Tuning an antibody against a bacterial (2Fe-2S)-binding protein

The starting design is an antibody Fv whose heavy chain (HC) and light chain (LC) loops sit across helices and loops of a bacterial (2Fe-2S)-binding protein. All structures and binding effects here are predicted by computer, not measured in a laboratory.

Target: MEPGDELCLCFHVTRRKVENFIRVERPVRAAQLAECYGAGTGCGWCRPYLKRLFEAAERQADAELPSADQYARGRTNYVRQGRGNPPPGATPIDG

Starting design: VH: EVQLVQSGAEVKKPGSSVKVSCKASGGYFIFWFSSWVRQAPGQGLEWMGVIFDNSDDVDYAQKFQGRVTITADESTSTAYMELSSLRSEDTAVYYCARRDYTGWDPYTYYWGQGTLVTVSS VL: NFMLTQPHSVSESPGKTVTISCTRSSGKINGLNLQWYQQRPGSAPTTVIYRGSYPASGVPDRFSGSIDSSSNSASLTISGLKTEDEADYYCQSREFRKKVYVFGGGTKLTVL

Co-folded model of the target and the binder:
């Protein structure tokens, strides 16, 4: 996943926006990433990956994230299993 | 649209407790993210605390630490704020505020109508 | 911890421009976590500006916000004043690591 790729497909929040938020705002809980344009509060798919970025930043390490294609396919499967509901305006699960 | 409806006004004696509810209806959400703010008559806004994601993840203002408890019930979409050991200085309108995730503006908070709590002997 | 200082009151005539200041007492002001709220008498507050300069949904473009690093302050500017703009205005900021959410003291805007 590149910095310009969307990590939260529900609210269109890029990896770069999340990493910049962590660097500037210095959150102390992963849940506080919700203040970064609502990240993690849509369908819920991105929550484990937001936690990965948060924890990697605490270690000053890079987080390993899937490619954008793998990520989107994973989200489609997650939503089809009934595990989350994308809000209006979210990226479609078949797109 | 998100609507926040708070419980009705209360009159309390010093030393007692009050529990204010804030029920969300309309809109779309998966997580709890609710702030509690109060306003004494003729005074400004004062932050009390915020609940994140679940009932175990709460930050309290230091002034209220030990007297305030903020909780949420996901099954009813309701947040609660309980203030104990009430004093006359706690007379205020108590507001809940929550984020709206249904629009293009995820930083816009919706506010409840307020709950007047009057503490008098 | 820090304080946000606002003028107690400001007034101006309809059609004119007013600016309300918000000065941070310690630590550098950060526009990324600075909001402005409007509160009309008897009503709950509403968001008018978030992240220092972004208008909230439905807020007229005559409302604008800015940050001045040299004076460590934020400003809410309202141009083309209308009588409906008469309200109390609060700035608000936070620091996650200090677990503090701070409101300014509020500014009463009178439109004469």
């Amino acid at each position: 996943m590149e910095p310009g790729d969307e990590l939260c497909l529900c609210f269109h929040v890029t990896r770069r926006k999340v990493e910049n938020f962590i660097r500037v705002e210095r959150p102390v809980r992963a849940a506080q990433l919700a203040e970064c344009y609502g990240a993690g509060t849509g369908c819920g798919w991105c929550r484990p990956y937001l936690k990965r970025l948060f924890e990697a930043a605490e270690r000053q390490a890079d987080a390993e994230l899937p490619s954008a294609d793998q990520y989107a396919r994973g989200r489609t499967n997650y939503v089809r299993q009934g595990r989350g509901n994308p809000p209006p305006g979210a990226t479609p699960i078949d797109g | 649209e998100v609507q926040l409806v708070q419980s009705g006004a209360e009159v309390k004696k010093p030393g007692s407790s009050v529990k204010v509810s804030c029920k969300a209806s309309g809109g779309y959400f998966i997580f709890w993210f609710s702030s509690w703010v109060r306003q004494a008559p003729g005074q400004g806004l004062e932050w009390m605390g915020v609940i994140f994601d679940n009932s175990d993840d709460v930050d309290y203002a230091q002034k209220f630490q030990g007297r305030v408890t903020i909780t949420a019930d996901e099954s009813t979409s309701t947040a609660y704020m309980e203030l104990s050991s009430l004093r006359s200085e706690d007379t205020a309108v108590y507001y809940c505020a929550r984020r709206d995730y249904t629009g293009w503006d995820p930083y816009t908070y919706y506010w409840g109508q307020g709950t007047l709590v009057t503490v008098s002997s | 911890n820090f304080m946000l200082t606002q003028p107690h009151s400001v007034s101006e005539s309809p059609g004119k421009t007013v600016t309300i200041s918000c000065t941070r007492s310690s630590g550098k002001i950060n526009g990324l976590n600075l909001q402005w709220y409007q509160q009309r008498p008897g009503s709950a507050p509403t968001t008018v500006i978030y992240r220092g300069s972004y208008p909230a949904s439905g807020v007229p473009d005559r409302f604008s916000g800015s940050i001045d690093s040299s004076s460590n302050s934020a400003s809410l500017t309202i141009s083309g004043l209308k009588t409906e703009d008469e309200a109390d205005y609060y700035c608000q900021s936070r620091e996650f690591r200090k677990k503090v959410y701070v409101f300014g003291g509020g500014t009463k805007l009178t439109v004469l």

Numbering is sequential along each chain, and residues without HC or LC belong to the target. HC Asp57 and HC Asp59 form salt bridges with Arg29, while LC Arg94 pairs with Glu25 and Glu35. Aromatic side chains rest around Ala31, Gln32 and Tyr37. Each mutant is built on the best design so far, called the template.

1. Q: HC Ile30 touches Gly42, HC Tyr107 hydrogen-bonds to the Glu35 and Tyr37 backbones, and LC Arg97 lies against Arg26 and Val28. After HC Ile30His, HC Tyr107His and LC Arg97Asp, does the binder attach better? A: No, it is predicted to attach about as before, and the template stays. LC Asp97 gains a salt bridge with Arg26, but HC His30 leaves Gly42, and HC His107 and LC Tyr101 lack bonds to Glu35. Gains and losses may cancel.

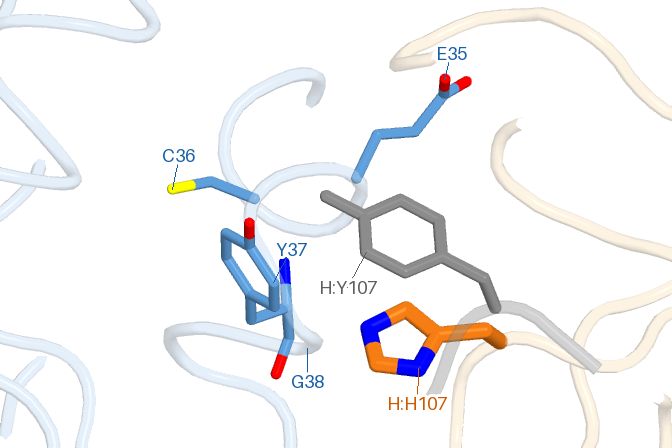
HC Tyr107His near Glu35 and Tyr37, with the old side chain gray, the new one orange and target residues blue. In every panel, a dashed line is a polar contact in that particular model; the discussion ignores those that don't recur across predictions.

2. Q: HC Asp53 pairs with Arg47, and HC Asp59 with Arg29. How does a mutant with HC Asp53Met and HC Asp59Lys compare with the template? A: Its predicted affinity falls far short. No reliable bound arrangement emerges. Removing acidic partners from these arginines, and bringing a positive charge toward Arg29, probably spoils the charge match.

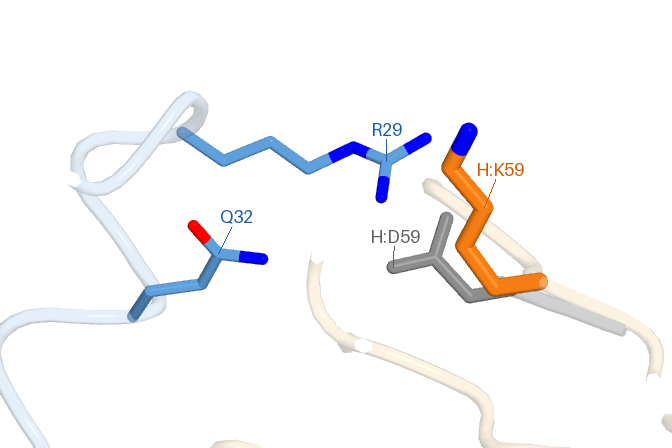
HC Asp59Lys laid onto the template's pose, beside Arg29 and Gln32.

3. Q: HC Trp104 touches His12, HC Tyr107 bonds to the Glu35 and Tyr37 backbones, and LC Lys99 sits near Arg29. Will HC Trp104His, HC Tyr107Phe and LC Lys99Val let the binder engage more strongly? A: No, far less strongly, according to the prediction. The binder cannot be placed with confidence, so contacts cannot tell us which swap does the harm.

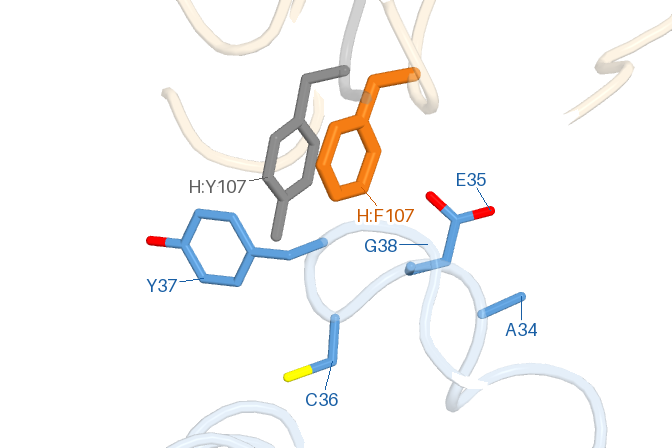
HC Tyr107Phe with Glu35, Tyr37 and Gly38.

4. Q: HC Phe52 rests on Ala31 and Gln32, while HC Asn54 and HC Ser55 make no lasting contact. After HC Phe52Tyr, HC Asn54Ala and HC Ser55Trp, does the binder attach better? A: Yes, it is predicted to attach better, and this becomes the template. HC Tyr52 hydrogen-bonds to Glu35, HC Ala54 meets Arg47, and HC Trp55 spreads over Ala30, Ala31, Arg47, Leu50 and Lys51. Burying this helical surface under a broad ring plausibly helps, though the swaps are not tested separately.

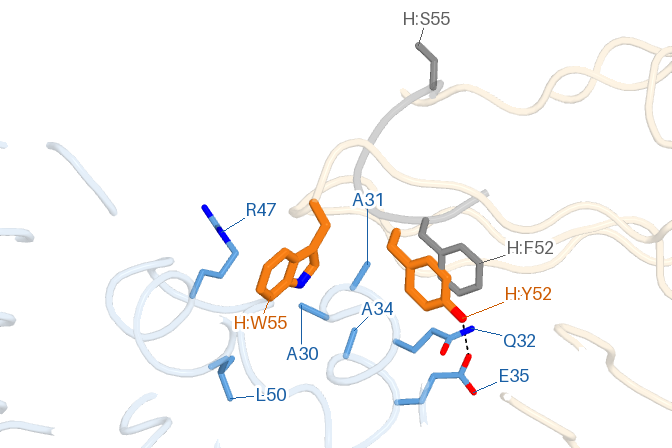
HC Phe52Tyr and HC Ser55Trp with Ala30, Ala31, Glu35, Arg47 and Leu50.

5. Q: HC Tyr52 covers Ala31, Gln32 and Ala34 and bonds to Glu35, while HC Asp57 and HC Asp59 pair with Arg29. How does a mutant with HC Tyr52Asn, HC Asp57Ser and HC Asp59Ala compare? A: It falls far below the template in computed affinity. Its placement is uncertain, but losing an aromatic ring along with the acids around Arg29 is a likely cause.

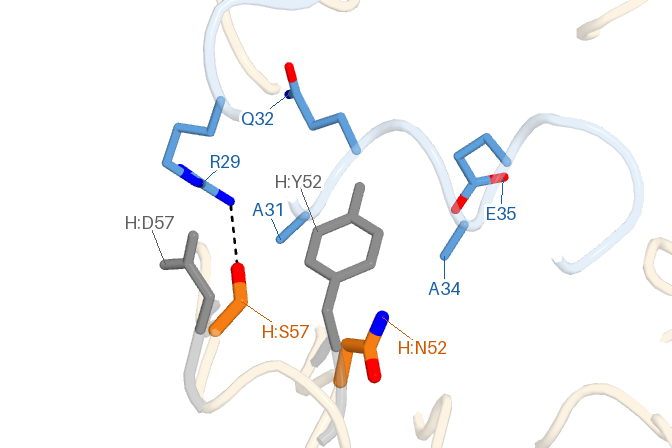
HC Tyr52Asn and HC Asp57Ser with Arg29, Ala31 and Glu35.

6. Q: HC Tyr28 lies along Pro86, Pro87 and Pro88, HC Trp55 covers the patch around Ala31 and Leu50, and LC Leu32 grazes Glu25. Will HC Tyr28Gln, HC Trp55Asp and LC Leu32His strengthen engagement? A: No, the modelled engagement is weaker. HC Gln28 and HC Asp55 hold nothing steadily, while LC His32 still grazes Glu25. Smaller polar groups probably cannot replace rings on these largely nonpolar surfaces.

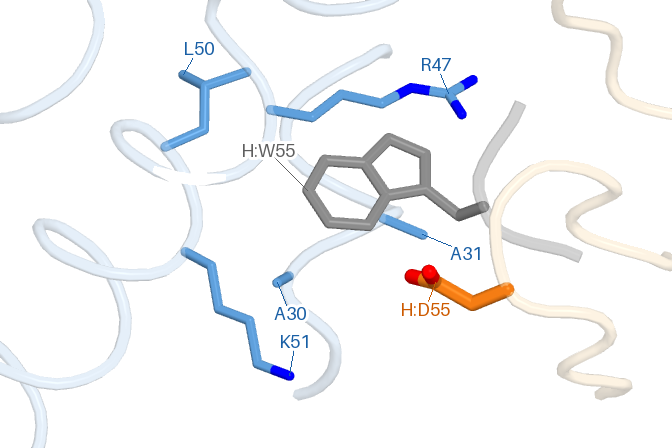
HC Trp55Asp with Ala30, Ala31, Arg47 and Leu50.

7. Q: HC Phe33 touches Glu35, and HC Gly103 has no regular partner. After HC Phe33His and HC Gly103Ile, is attachment better? A: No, predicted attachment is about as before, and neither swap is kept. HC His33 touches Ala34 and Glu35, while HC Ile103 finds no partner. One ring seems to stand in for another.

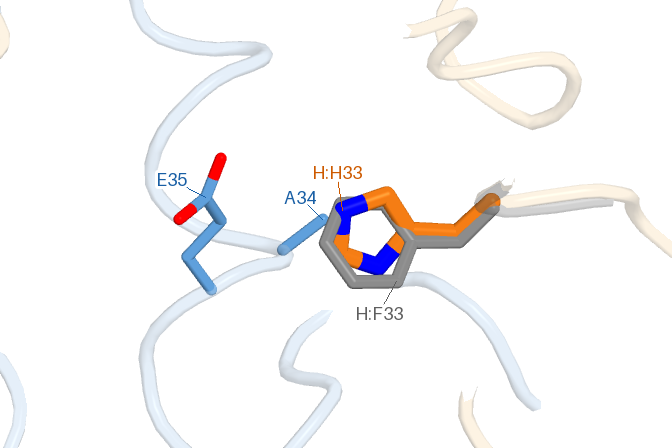
HC Phe33His beside Ala34 and Glu35.

8. Q: HC Phe31 leans on Arg47, and LC Phe96 on Phe21, Glu25, Gln32 and Glu35. How does a mutant with HC Phe31Asn and LC Phe96Leu compare? A: It outperforms the template in predicted affinity and replaces it. HC Asn31 hydrogen-bonds to the Thr41 and Gly42 backbones, and HC Tyr28 gains a bond to Gly42. LC Leu96 fits against Phe21, Glu25 and Pro27, its backbone bonding to Gln32. An amide suits exposed loop backbone, so the new bonds may explain the gain, but either swap could be responsible.

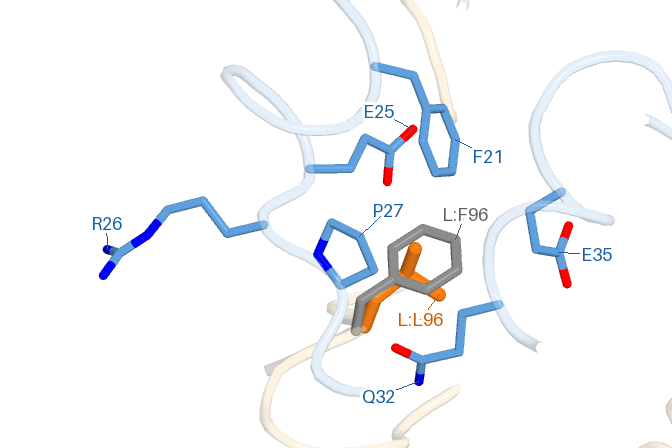
LC Phe96Leu among Phe21, Glu25, Pro27 and Gln32.

9. Q: HC Tyr101 rests on Phe11, Tyr37 and Gly38, HC Gly103 has no steady partner, and HC Tyr107 touches Tyr37. Will HC Tyr101Phe, HC Gly103Ala and HC Tyr107Glu let the binder engage more strongly? A: Yes, stronger engagement is predicted, and these swaps enter the template. The new residues have the same partners as the old, with HC Ala103 still free, so the contacts leave the gain unexplained.

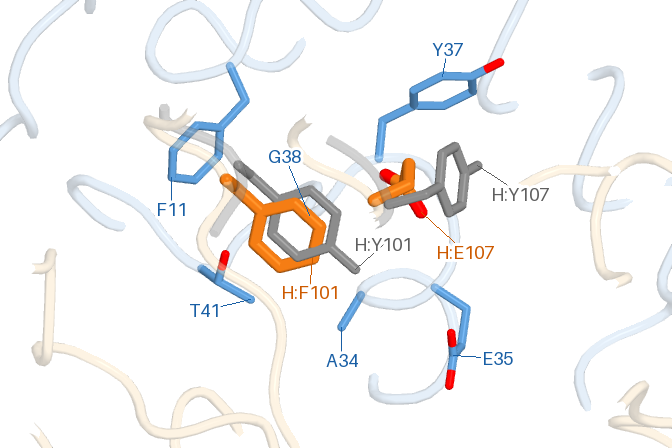
HC Tyr101Phe and HC Tyr107Glu with Phe11, Tyr37 and Gly38.

10. Q: HC Asp100 makes no lasting contact, LC Arg94 pairs with Glu25 and Glu35, and LC Arg97 touches Arg26 and Val28. After HC Asp100Glu, LC Arg94Ser and LC Arg97Gly, does the binder attach better? A: No, it is expected to attach less well. HC Glu100 and LC Ser94 hold nothing, and LC Gly97 only brushes the surface. Serine is short and neutral, so the lost salt bridges are a likely cost.

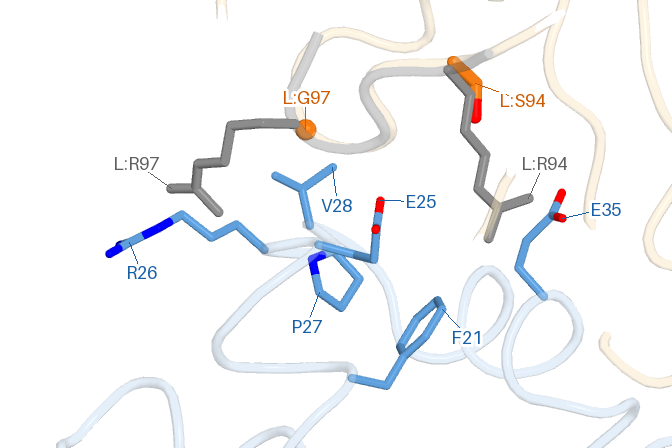
LC Arg97Gly and LC Arg94Ser with Glu25, Arg26, Val28 and Glu35.

11. Q: HC Tyr52 touches Ala31 and Gln32, HC Asp59 pairs with Arg29, and LC Lys99 lies on Val28 near Arg29. How does a mutant with HC Tyr52Val, HC Asp59Tyr and LC Lys99Leu compare? A: Its computed affinity falls short of the template's. HC Val52 reaches only Ala31, while HC Tyr59 and LC Leu99 press against Arg29. That packing apparently does not repay a lost salt bridge and a smaller side chain at HC 52.

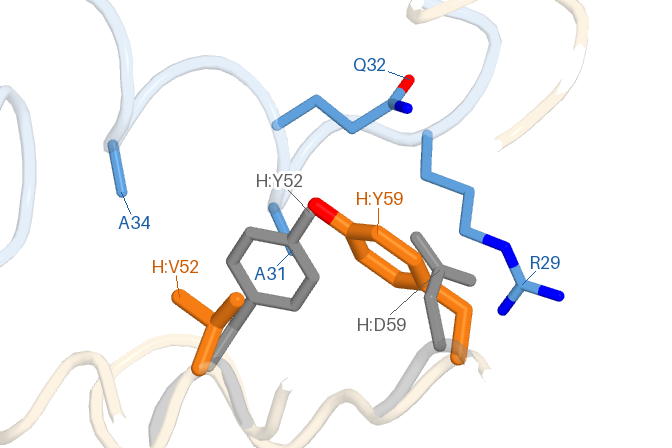
HC Tyr52Val and HC Asp59Tyr with Arg29, Ala31 and Gln32.

12. Q: HC Tyr28 nestles against Phe11, Pro87 and Pro88 and bonds to the Gly42 and Asn85 backbones, while LC Arg51 touches Tyr37. Will HC Tyr28Met and LC Arg51Glu strengthen engagement? A: No, it is predicted to weaken. LC Glu51 gains a hydrogen bond to Tyr37, but HC Met28 merely skims Pro87. Methionine lacks the ring and hydroxyl that probably let tyrosine bridge these target loops.

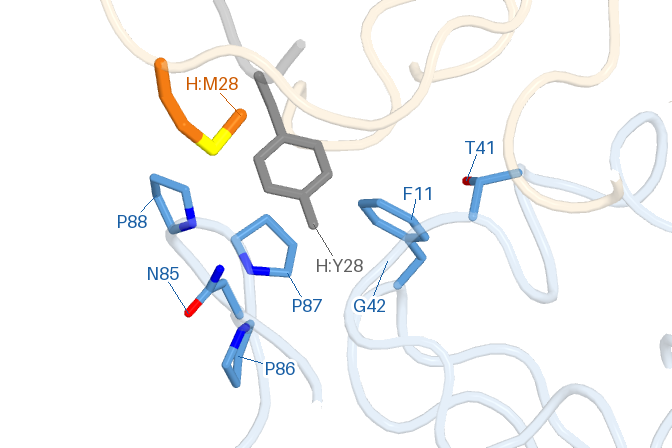
HC Tyr28Met with Phe11, Gly42, Asn85 and Pro87.

13. Q: HC Asp57 pairs with Arg29, HC Arg99 pairs with Glu35, and LC Arg97 touches Arg26 and Val28. After HC Asp57Arg, HC Arg99Lys and LC Arg97Asn, is attachment better? A: No, modelled attachment is much poorer. HC Lys99 keeps its salt bridge and LC Asn97 makes a backbone bond with Arg26, but HC Arg57 now faces the positive Arg29. Turning attraction into repulsion is the likeliest cause.

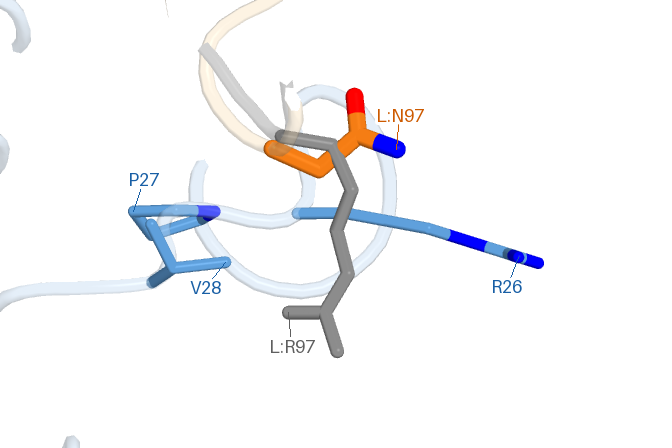
LC Arg97Asn beside Arg26, Pro27 and Val28.

14. Q: HC Tyr52 rests on Ala31 and Gln32, LC Arg51 on Tyr37, and LC Lys99 on Val28 near Arg29. How does a mutant with HC Tyr52Leu, LC Arg51Val and LC Lys99Asp compare? A: Its predicted affinity falls far short. There is no dependable structure to explain why. An acid near Arg29 looks attractive, but lost packing elsewhere may outweigh any benefit.

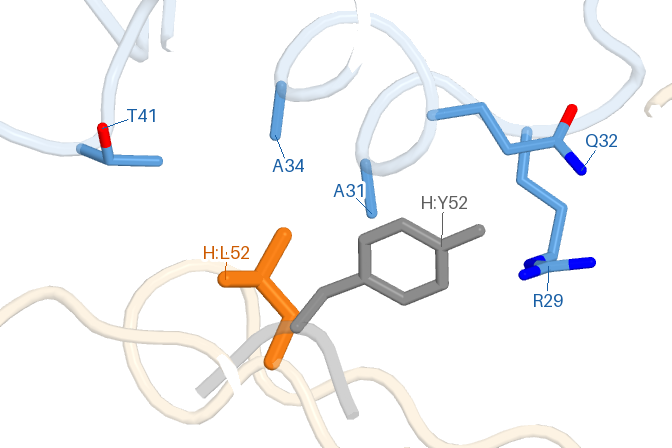
HC Tyr52Leu with Arg29, Ala31 and Gln32.

15. Q: HC Tyr28 bridges the Gly42 and Asn85 loops, HC Ile30 touches Asn85, and HC Trp55 covers Ala30, Ala31, Arg47 and Leu50. Will HC Tyr28Thr, HC Ile30Asn and HC Trp55Phe let the binder engage more strongly? A: No, far weaker engagement is computed. HC Asn30 bonds to the Asn85 backbone, but HC Thr28 retains only Pro88, and HC Phe55 trades Ala30 and Leu50 for Ala34 and Gly40. The shorter reach at HC 28 and HC 55 probably matters.

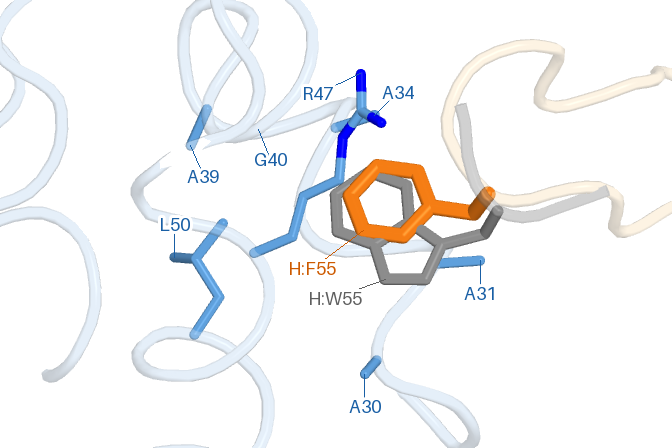
HC Trp55Phe with Ala31, Ala34, Gly40 and Leu50.

16. Q: HC Trp55 covers the same helical patch, LC Asn33 hydrogen-bonds to Glu25, and LC Arg94 pairs with Glu25 and Glu35. After HC Trp55Phe, LC Asn33Gly and LC Arg94Ser, does the binder attach better? A: No, it is predicted to attach far less well. HC Phe55 again misses Leu50, and LC Gly33 and LC Ser94 let go of the target. Weakening separate parts of the interface likely compounds the loss.

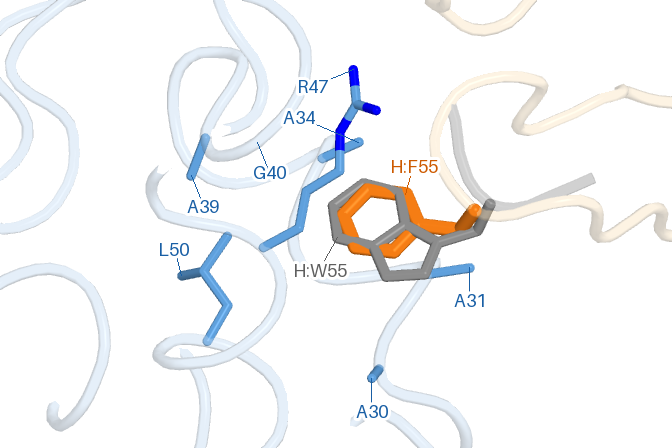
HC Trp55Phe with Ala30, Ala31, Arg47 and Leu50.

17. Q: HC Tyr28 spans the Gly42 and Asn85 loops, HC Trp55 reaches from Ala30 across to Leu50, and HC Phe101 touches Phe11, Tyr37 and Gly38. How does a mutant with HC Tyr28Thr, HC Trp55Tyr and HC Phe101Tyr compare? A: It falls far below the template in predicted affinity. HC Tyr101 keeps those partners, HC Thr28 holds only Pro88, and HC Tyr55 bonds to the Ala39 backbone but misses Leu50. The resemblance to mutant 15 points to HC 28 and HC 55 without separating them.

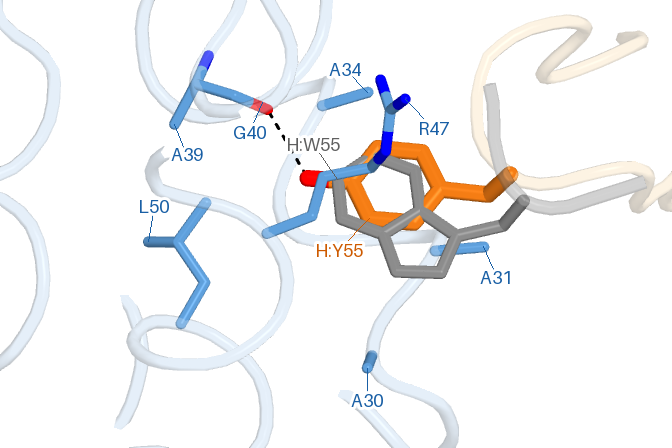
HC Trp55Tyr with Ala31, Ala39, Arg47 and Leu50.

The best design overall is mutant 9, with far better predicted binding than the start and a confidently modelled interface. It carries HC Phe31Asn, HC Phe52Tyr, HC Asn54Ala, HC Ser55Trp, HC Tyr101Phe, HC Gly103Ala, HC Tyr107Glu and LC Phe96Leu.

Final design: VH: EVQLVQSGAEVKKPGSSVKVSCKASGGYFINWFSSWVRQAPGQGLEWMGVIYDAWDDVDYAQKFQGRVTITADESTSTAYMELSSLRSEDTAVYYCARRDFTAWDPETYYWGQGTLVTVSS VL: NFMLTQPHSVSESPGKTVTISCTRSSGKINGLNLQWYQQRPGSAPTTVIYRGSYPASGVPDRFSGSIDSSSNSASLTISGLKTEDEADYYCQSRELRKKVYVFGGGTKLTVL

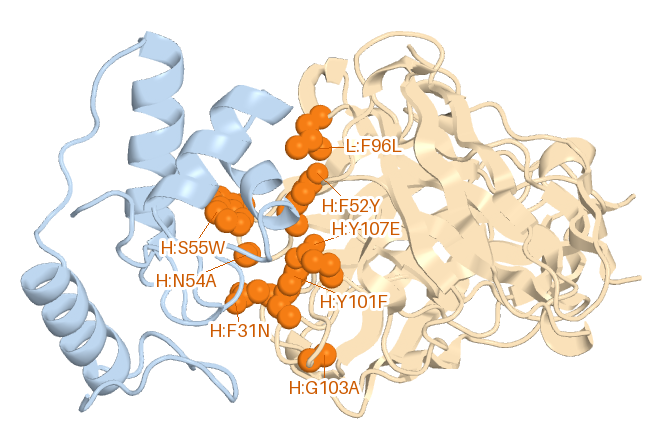
The final complex, with the target pale blue, the binder pale orange and side chains that differ from the start as orange spheres.

What does this target want from a binder? Because the swaps come in groups, each position's role is an inference. The predictions favor large aromatics on its nonpolar patches: HC Tyr28 between Phe11, Gly42 and the proline-rich loop, HC Tyr52 over Ala31 and Gln32, HC Trp55 reaching Leu50, and HC Phe101 against Phe11 and Tyr37. Smaller residues suit other sites, with HC Asn31 bonding to the Thr41 and Gly42 backbones and LC Leu96 fitting beside Phe21.

They also favor matched charges: acids at HC 57 and HC 59 for Arg29, and bases at LC 94 and HC 99 for the Glu25 and Glu35 patch, supported by LC Asn33. They argue against setting a positive charge at HC 57 or HC 59, removing those salt bridges, or shrinking the aromatics at HC 28, HC 52 and HC 55, even when a new hydrogen bond appears in exchange.